# Mutations in an antibody Fv against a transposase

Transposase target: MIRIDSIWLATELMDMRAGTETALARVIAVFGAAKPHCAYLFANRRATRMKVLVHDGFGIWLAARRLNQGKFHWPGIRHGSEMQLDIEQLQALVLGLPWQRAGSSGAITRL

Starting Fv, numbered sequentially along each chain: VH: EVQLVQSGPELKKPGASVKVSCKASGYTFTYFAINWVRQAPGQGLEWMGWIIDDLDKTTYADDFKGRFVFSLDTSVSTAYLQISSLKAEDTAVYYCERPGPNSNWGQGTLVTVSS VL: DIQVTQSPSSLSASVGDRVTITCITSTDIGSFLNWYQQKPGKVPKLLISGASNLRPGVPSRFSGSGSGTDFTLTISSLQPEDVATYYCLQFYGDPSTFGQGTKVEIK

A model of the two together, with the target as the first chain:
């Protein structure tokens, strides 16, 4: 089974035609490293497609995802160049749901 | 504290070889890339390529394929740039960098090639 | 290779002036652009990552903007310690490429 310890999102956008080696170069350029047991997430400009580069401790692989409807809630560049996600945030992100704490469902009741 | 400490200046004749070292400390050396950047006297920065140990990956910009070789010695957390068959136009300061959001640069190594 | 055209090549301004430096790329690079500062006789320093992300310890008078092909570094109020050459670097394509640099001086 693949073990992933950390999930990293880049706010910089990627051309979804990028192959594994191009995606790796982007991970290195953004994060300085591609650490074992880490996943690195990128989206296209329209946030209709995303890619995940995974280092599983034995090698790297690249997964692509698109939604039948809607788009991914990708943070803008003002949130920094990268963000770390937990599993719940990733699950919401990949379903095209809001996943950041501010402005999430239920947040309006306490503002 | 991340530090990159490079070897001292070199004076060489055309046709010789040089090996510049870049000793890293303060982080997990094998997981991070090392970039190499050249700056000829009075000129701008020129991106040469990068190397990373964990993935056994080395990439060179086109102008640096051939005589320029990046290598690593993980036992001493040190990156190397070797330049063979030195030419006068290789005279420059050579920088190593750990790229990423917490970018850190070595102090640079002046390599002078003159007859 | 992705061409990066930086302008102006040099400028001279007074303390307190607003300074603007631009980089234009030959293709859409998203936000994969960094800004570096190199003071005379010093090593380069990353000021801004990902087009607009000010690095810790960099004075707030520095800001970056742009995406796609047009990028701007702004110094809102030039200070004497800002005398340097400024470089952009695109890291969308392989290889990465620096702009030619912009030398900033105080008149």
């Amino acid at each position: 089974m693949i073990r992933i310890d950390s999930i990293w999102l880049a706010t910089e956008l990627m051309d979804m035609r990028a192959g594994t080696e191009t995606a790796l170069a982007r991970v290195i350029a953004v994060f300085g490293a591609a650490k074992p047991h880490c996943a690195y997430l990128f989206a296209n400009r329209r946030a209709t497609r995303m890619k995940v580069l995974v280092h599983d401790g034995f090698g790297i692989w690249l997964a692509a995802r698109r939604l039948n409807q809607g788009k991914f809630h990708w943070p803008g560049i003002r949130h920094g160049s990268e963000m770390q996600l937990d599993i719940e945030q990733l699950q919401a992100l990949v379903l095209g749901l809001p996943w950041q704490r501010a402005g999430s469902s239920g947040a309006i009741t306490r503002l | 504290e991340v530090q990159l400490v490079q070897s001292g200046p070199e004076l060489k004749k055309p046709g010789a070889s040089v090996k510049v070292s870049c000793k890293a400390s303060g982080y997990t050396f094998t997981y991070f890339a090392i970039n190499w950047v050249r700056q000829a006297p009075g000129q701008g920065l020129e991106w040469m390529g990068w190397i990373i140990d964990d993935l056994d990956k080395t990439t060179y910009a086109d102008d640096f394929k051939g005589r320029f070789v990046f290598s690593l010695d993980t036992s001493v957390s040190t990156a190397y740039l070797q330049i063979s068959s030195l030419k006068a136009e290789d005279t420059a300061v050579y920088y190593c960098e750990r790229p990423g959001p917490n970018s850190n640069w070595g102090q640079g190594t002046l390599v002078t090639v003159s007859s | 290779d992705i061409q990066v055209t930086q302008s102006p090549s040099s400028l001279s301004a007074s303390v307190g002036d607003r300074v603007t430096i631009t980089c234009i790329t030959s293709t859409d690079i998203g936000s994969f652009l960094n800004w570096y500062q190199q003071k005379p006789g010093k090593v380069p320093k990353l000021l801004i990552s990902g087009a607009s992300n000010l690095r810790p310890g960099v004075p707030s008078r520095f800001s970056g903007s742009g995406s796609g092909t047009d990028f701007t570094l702004t110094i809102s109020s030039l200070q004497p310690e800002d005398v340097a050459t400024y470089y952009c670097l695109q890291f969308y394509g392989d290889p990465s490429t620096f702009g030619q640099g912009t030398k900033v001086e105080i008149k």

All structures and binding effects described here were computed, not measured.

## Heavy F32L and light S52N

Heavy F32 in CDR-H1 lay against target G32, A33 and K35, while light S52 in CDR-L2 grazed target I77. The double mutant was computed to be strongly unfavorable. It had no reliable pose, and neither mutation could be blamed individually.

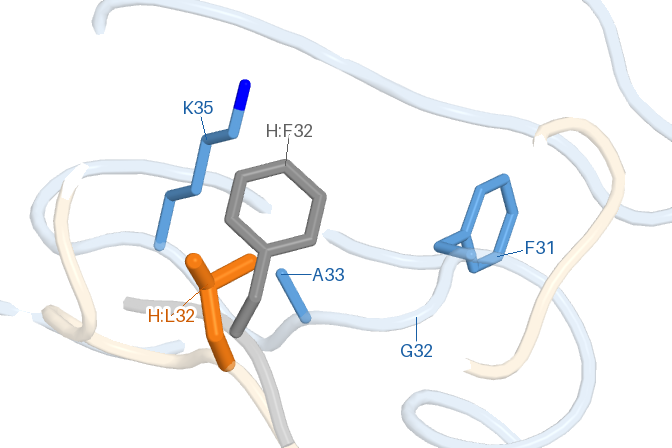
Heavy F32L overlaid on the earlier pose, with the old side chain gray, the new one orange, and target F31, G32, A33 and K35 blue. Throughout, dashed lines are the polar contacts of just the one model drawn; some don't hold up in repeat predictions, and the text doesn't count them.

## Heavy F32K

Lysine replaced the same ring over target G32, A33 and K35. By the score, this mutant was far inferior to the starting design. No dependable pose emerged, but a flexible cation was probably a poor substitute for a flat ring beside positively charged K35.

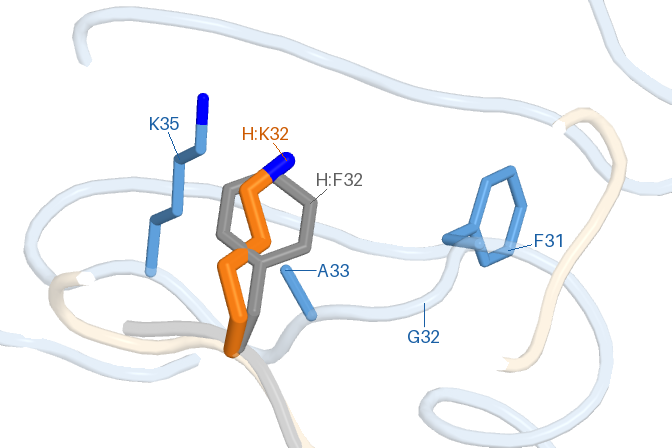
Heavy F32K with target F31, G32, A33 and K35.

## Light F91V

Light F91 in CDR-L3 rested on A29 in a target helix. Valine was computed to be favorable, and the mutant became the current lead. V91 still touched A29, suggesting that a compact hydrophobic group fitted this spot more easily than a ring.

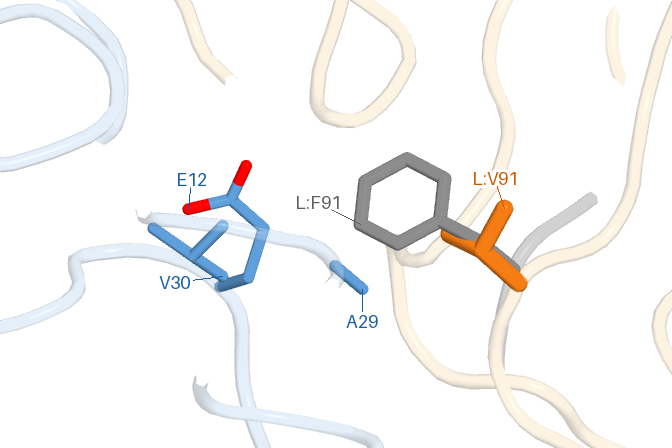
Light F91V with target E12, A29 and V30.

## Light F32Y

In CDR-L1, light F32 contacted target E12, L13, M14, R26, V30 and F42. The tyrosine mutant was superior by the score and was carried forward. Y32 lay against E12, R26 and A29 and hydrogen-bonded to the L13 backbone, so its hydroxyl likely anchored the ring. Elsewhere, the light G50 backbone gained a hydrogen bond to target E12, and heavy W50 left target L24.

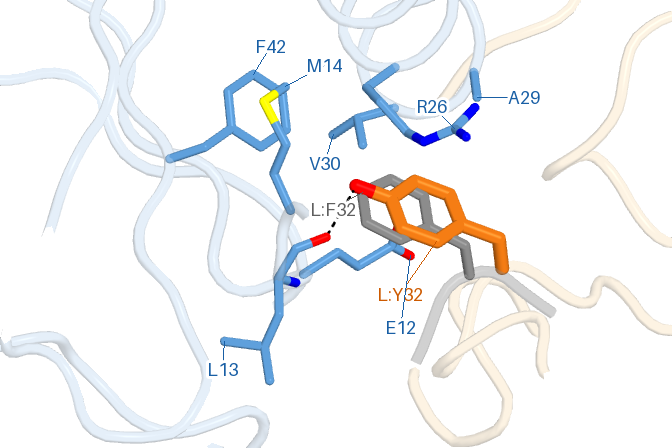
Light F32Y among target E12, L13, R26, A29 and their neighbors.

## Heavy L55D and G100A

Heavy L55 in CDR-H2 touched target L24 and I28, and heavy G100 in CDR-H3 skimmed target V30, F31 and G32. Together the mutations were computed to be highly unfavorable. The complex could not be placed reliably. A charge against hydrophobic residues, crowding by the added methyl group, or both may have been responsible.

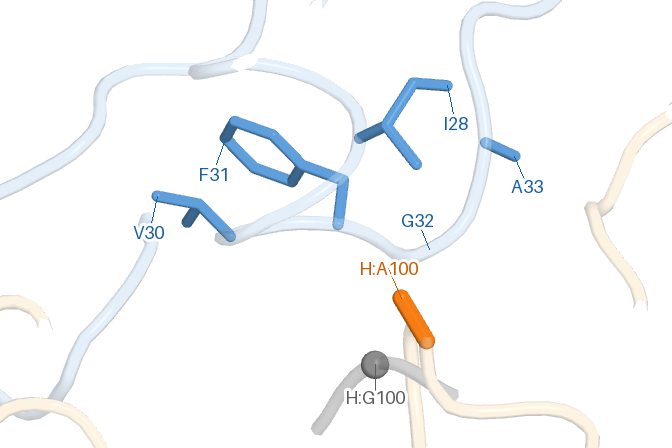
Heavy G100A overlaid on the earlier pose, near target V30, F31 and G32.

## Heavy I52T

Heavy I52 in CDR-H2 made only marginal contact with target I28. Threonine proved far inferior by the score. It held no persistent target contact. So small a contact change did not explain the large loss, though isoleucine may have supported the loop's shape.

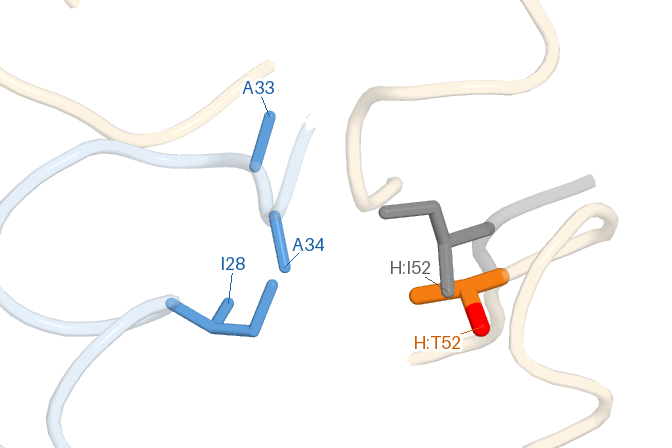
Heavy I52T with target I28, A33 and A34.

## Heavy F32I and light Y32S

Two rings were replaced: heavy F32, on target G32, A33 and K35, and light Y32, which touched target E12, R26 and A29 and bonded to the L13 backbone. The result was computed to be very unfavorable. Without a trustworthy pose, lost aromatic packing at either site was only a plausible explanation.

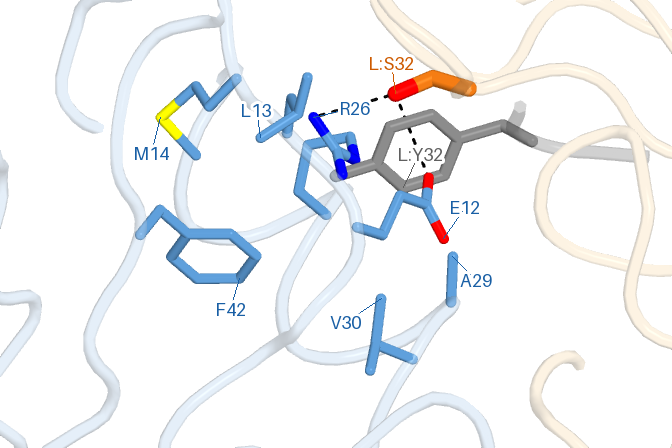
Light Y32S among target E12, L13, R26, A29 and their neighbors.

## Heavy D54S and light D94T

Heavy D54 in CDR-H2 hydrogen-bonded to target H55, whereas light D94 in CDR-L3 had no stable partner on the target. Superior by the score, this mutant became the current lead.

S54 hydrogen-bonded to the target A34 backbone and, through its own backbone, to H55, while T94 only brushed target A25. Heavy Y31 gained a backbone hydrogen bond with A34, and heavy I52 and L55 settled on target A33 and A34, respectively. Heavy F32 lost target G32, and light G50 lost its bond to target E12. Serine may have let the heavy loops fit this target loop more closely, but the two mutations were not separated.

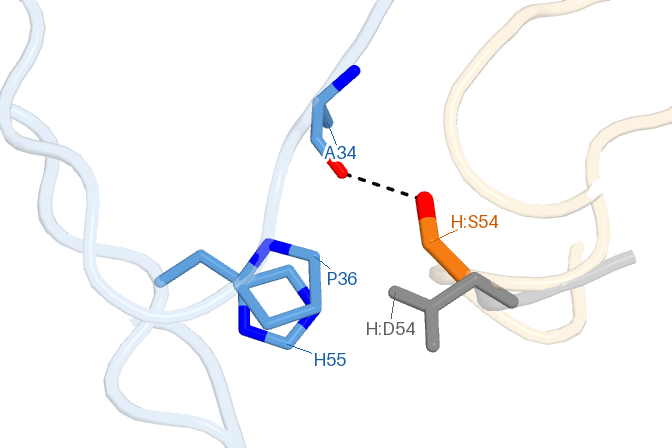
Heavy D54S with target A34, P36 and H55.

## Heavy Y31L and P101L

Heavy Y31 in CDR-H1 covered target K35 and P36 and shared a backbone bond with A34. Heavy P101 in CDR-H3 met target F31 and E82. The two leucines were computed to be strongly unfavorable. L31 kept only K35, while L101 shifted onto target E12 and V30 and made backbone bonds with A29 and V30. Other contacts rearranged too, and the new ones apparently failed to compensate for those lost.

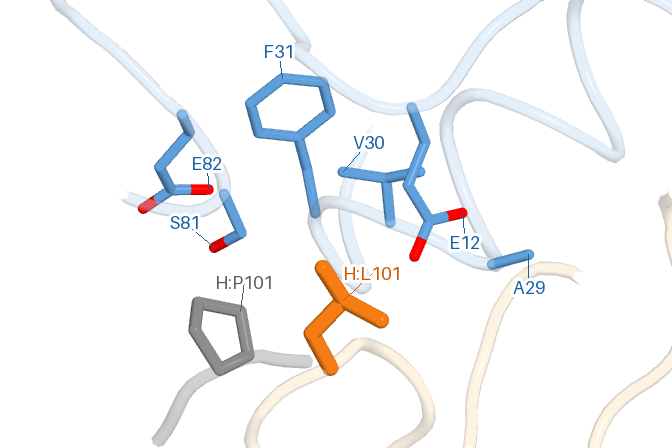
Heavy P101L with target E12, A29, V30, F31, S81 and E82.

## Heavy F32Y

In the current lead, heavy F32 sat on target A33. Tyrosine was about equal by the score and was not adopted. It touched A33 and K35, and its tolerance, in contrast to lysine, suggested that the aromatic ring was what mattered.

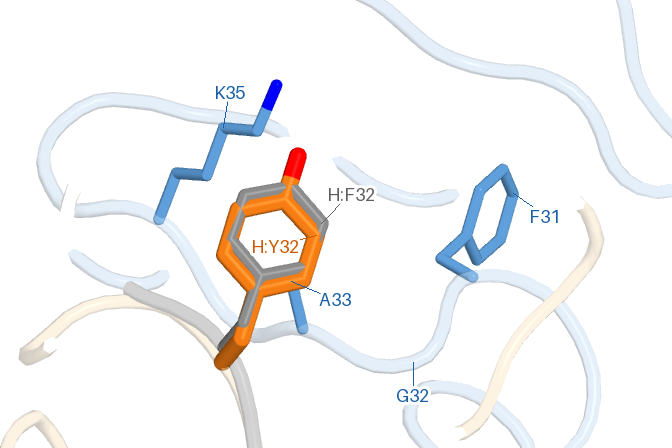
Heavy F32Y with target F31, G32, A33 and K35.

## Heavy F32Y and light G30D

The same mutation over target A33 was paired with aspartate at light G30, a CDR-L1 position without lasting target contact. The pair was computed to be neutral, leaving the current lead in place. Heavy Y32 again reached target A33 and K35, and D30 formed a salt bridge with target R45. The cost of stripping water from the charges may have offset their attraction.

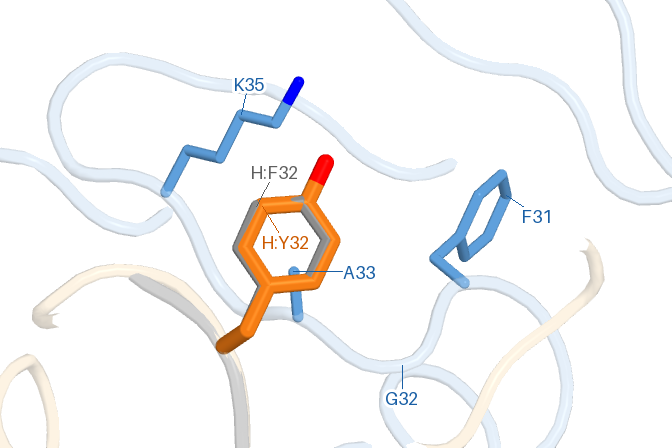
Heavy F32Y in the double mutant, with target F31, G32, A33 and K35.

## Light G30D

Light G30, with no regular target partner, was next mutated alone. The score was essentially unchanged, and glycine stayed. D30 now only grazed target L13 and R45, suggesting that the salt bridge was easily broken.

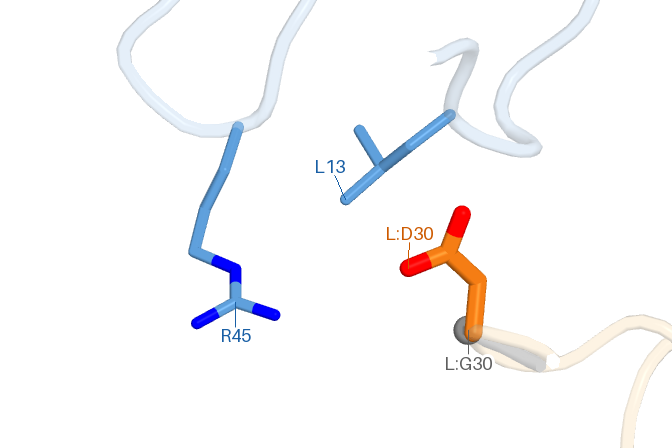
Light G30D with target L13 and R45.

## Heavy S54Y

Heavy S54 made hydrogen bonds with target A34 and H55. Tyrosine was computed to be unfavorable. It touched both residues and kept the A34 bond, but heavy A33 lost its backbone bond with target G32, and heavy W50 and I52 lost target I28 and A33, respectively. The bulky ring probably displaced its neighbors.

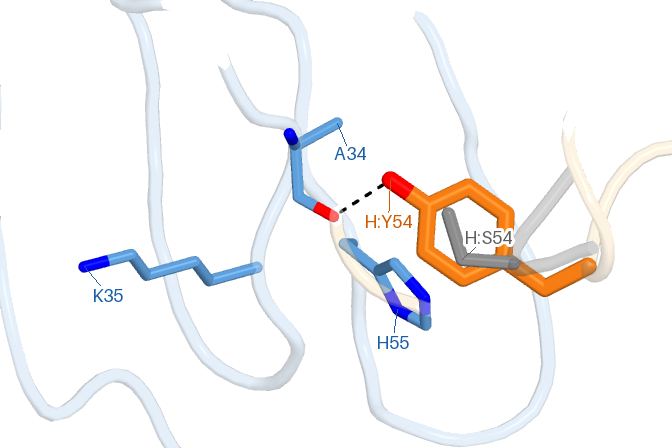
Heavy S54Y with target A34, K35 and H55, the old binder overlaid on the new pose.

## Light Y32F

Light Y32 contacted target E12, L13, R26, A29 and V30 and hydrogen-bonded to the L13 backbone. Reverting it gave a mutant inferior by the score. Phenylalanine kept most of the packing but lost that bond. Although light G50 regained its bond to target E12, the result again pointed to the value of the hydroxyl.

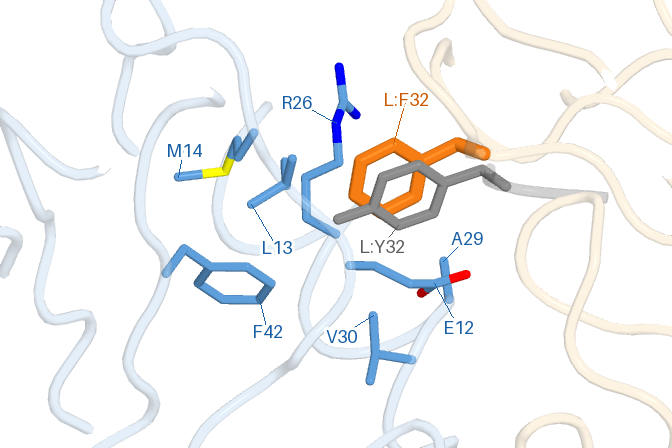
Light Y32F among target E12, L13, R26, A29, V30 and their neighbors.

## Light P56L

Light P56 in CDR-L2 had no sustained contact with the target. Leucine was computed to be neutral and was not kept. It also made no lasting contact, which likely explained the indifference.

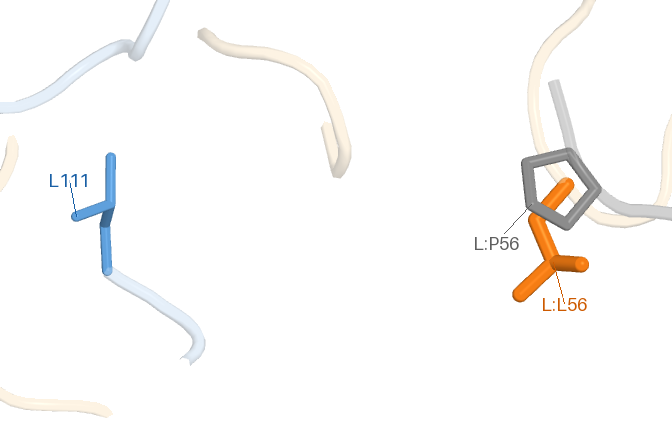
Light P56L with target L111.

## Heavy S54G

This mutation removed the side chain of heavy S54, the residue bonded to target A34 and H55. By the score, glycine was inferior. Both bonds disappeared, heavy I52 left target A33, and heavy L55 traded A34 for H55. Small size alone thus seemed insufficient without serine's hydroxyl.

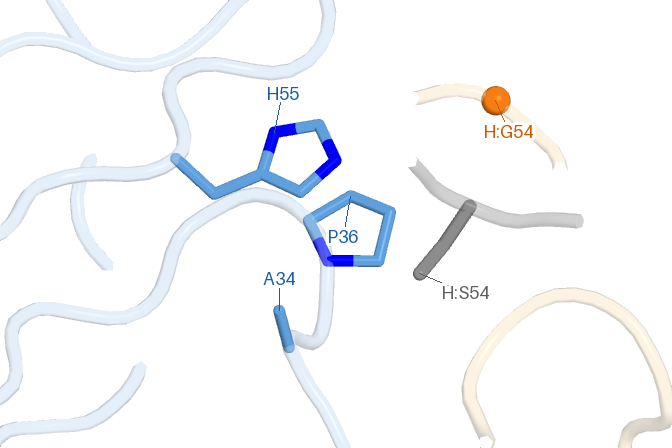
Heavy S54G with target A34, P36 and H55.

## Light G50D

Light G50 in CDR-L2 lay just within reach of target E12. The mutation was computed to be unfavorable. D50 gained a hydrogen bond to target S81 but pressed against E12, and repulsion between the carboxylates probably outweighed that bond.

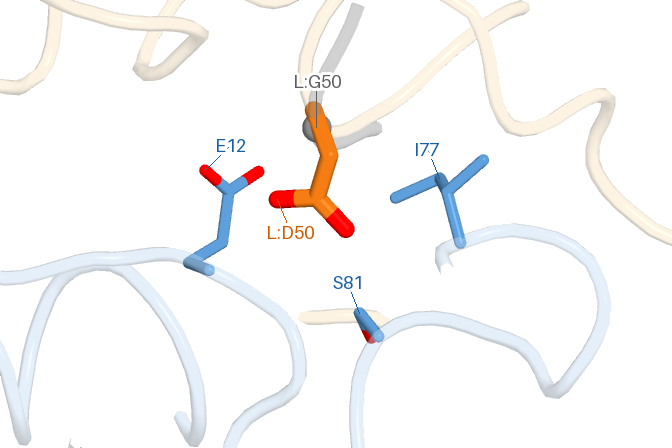
Light G50D with target E12, I77 and S81.

## The design with heavy D54S and light F32Y, F91V and D94T

The best design carried these four mutations and was far superior to the start by the score. Its interface was predicted with moderate confidence.

Final Fv: VH: EVQLVQSGPELKKPGASVKVSCKASGYTFTYFAINWVRQAPGQGLEWMGWIIDSLDKTTYADDFKGRFVFSLDTSVSTAYLQISSLKAEDTAVYYCERPGPNSNWGQGTLVTVSS VL: DIQVTQSPSSLSASVGDRVTITCITSTDIGSYLNWYQQKPGKVPKLLISGASNLRPGVPSRFSGSGSGTDFTLTISSLQPEDVATYYCLQVYGTPSTFGQGTKVEIK

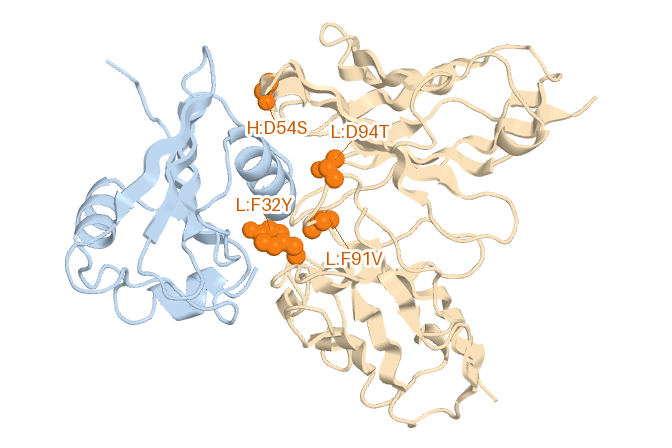
The final complex, with the target pale blue, the binder pale orange and the side chains that differ from the start as orange spheres.

## What the predictions favored

On the heavy chain, the predictions favored a close fit along the target loop from G32 to P36. This involved backbone hydrogen bonds from heavy Y31 and A33, an aromatic ring at heavy 32, isoleucine at heavy 52 and a small, hydrogen-bonding serine at heavy 54. Heavy W50 and L55 covered hydrophobic target I28, L24 and I60, heavy K57 paired with target E21, and heavy P101 met target F31 and E82, though none of these four was tested alone.

On the light chain, they favored tyrosine at 32, bonded to the target L13 backbone, and a compact valine at 91 against target A29, with the unmutated light Y92 holding target R26.

They disfavored losing the ring at heavy 32, threonine at heavy 52, either bulk or glycine at heavy 54, and an acid beside target E12. Mutants containing heavy L55D with G100A, or Y31L with P101L, were strongly disfavored, while the peripheral mutations at light 30 and 56 brought no predicted gain.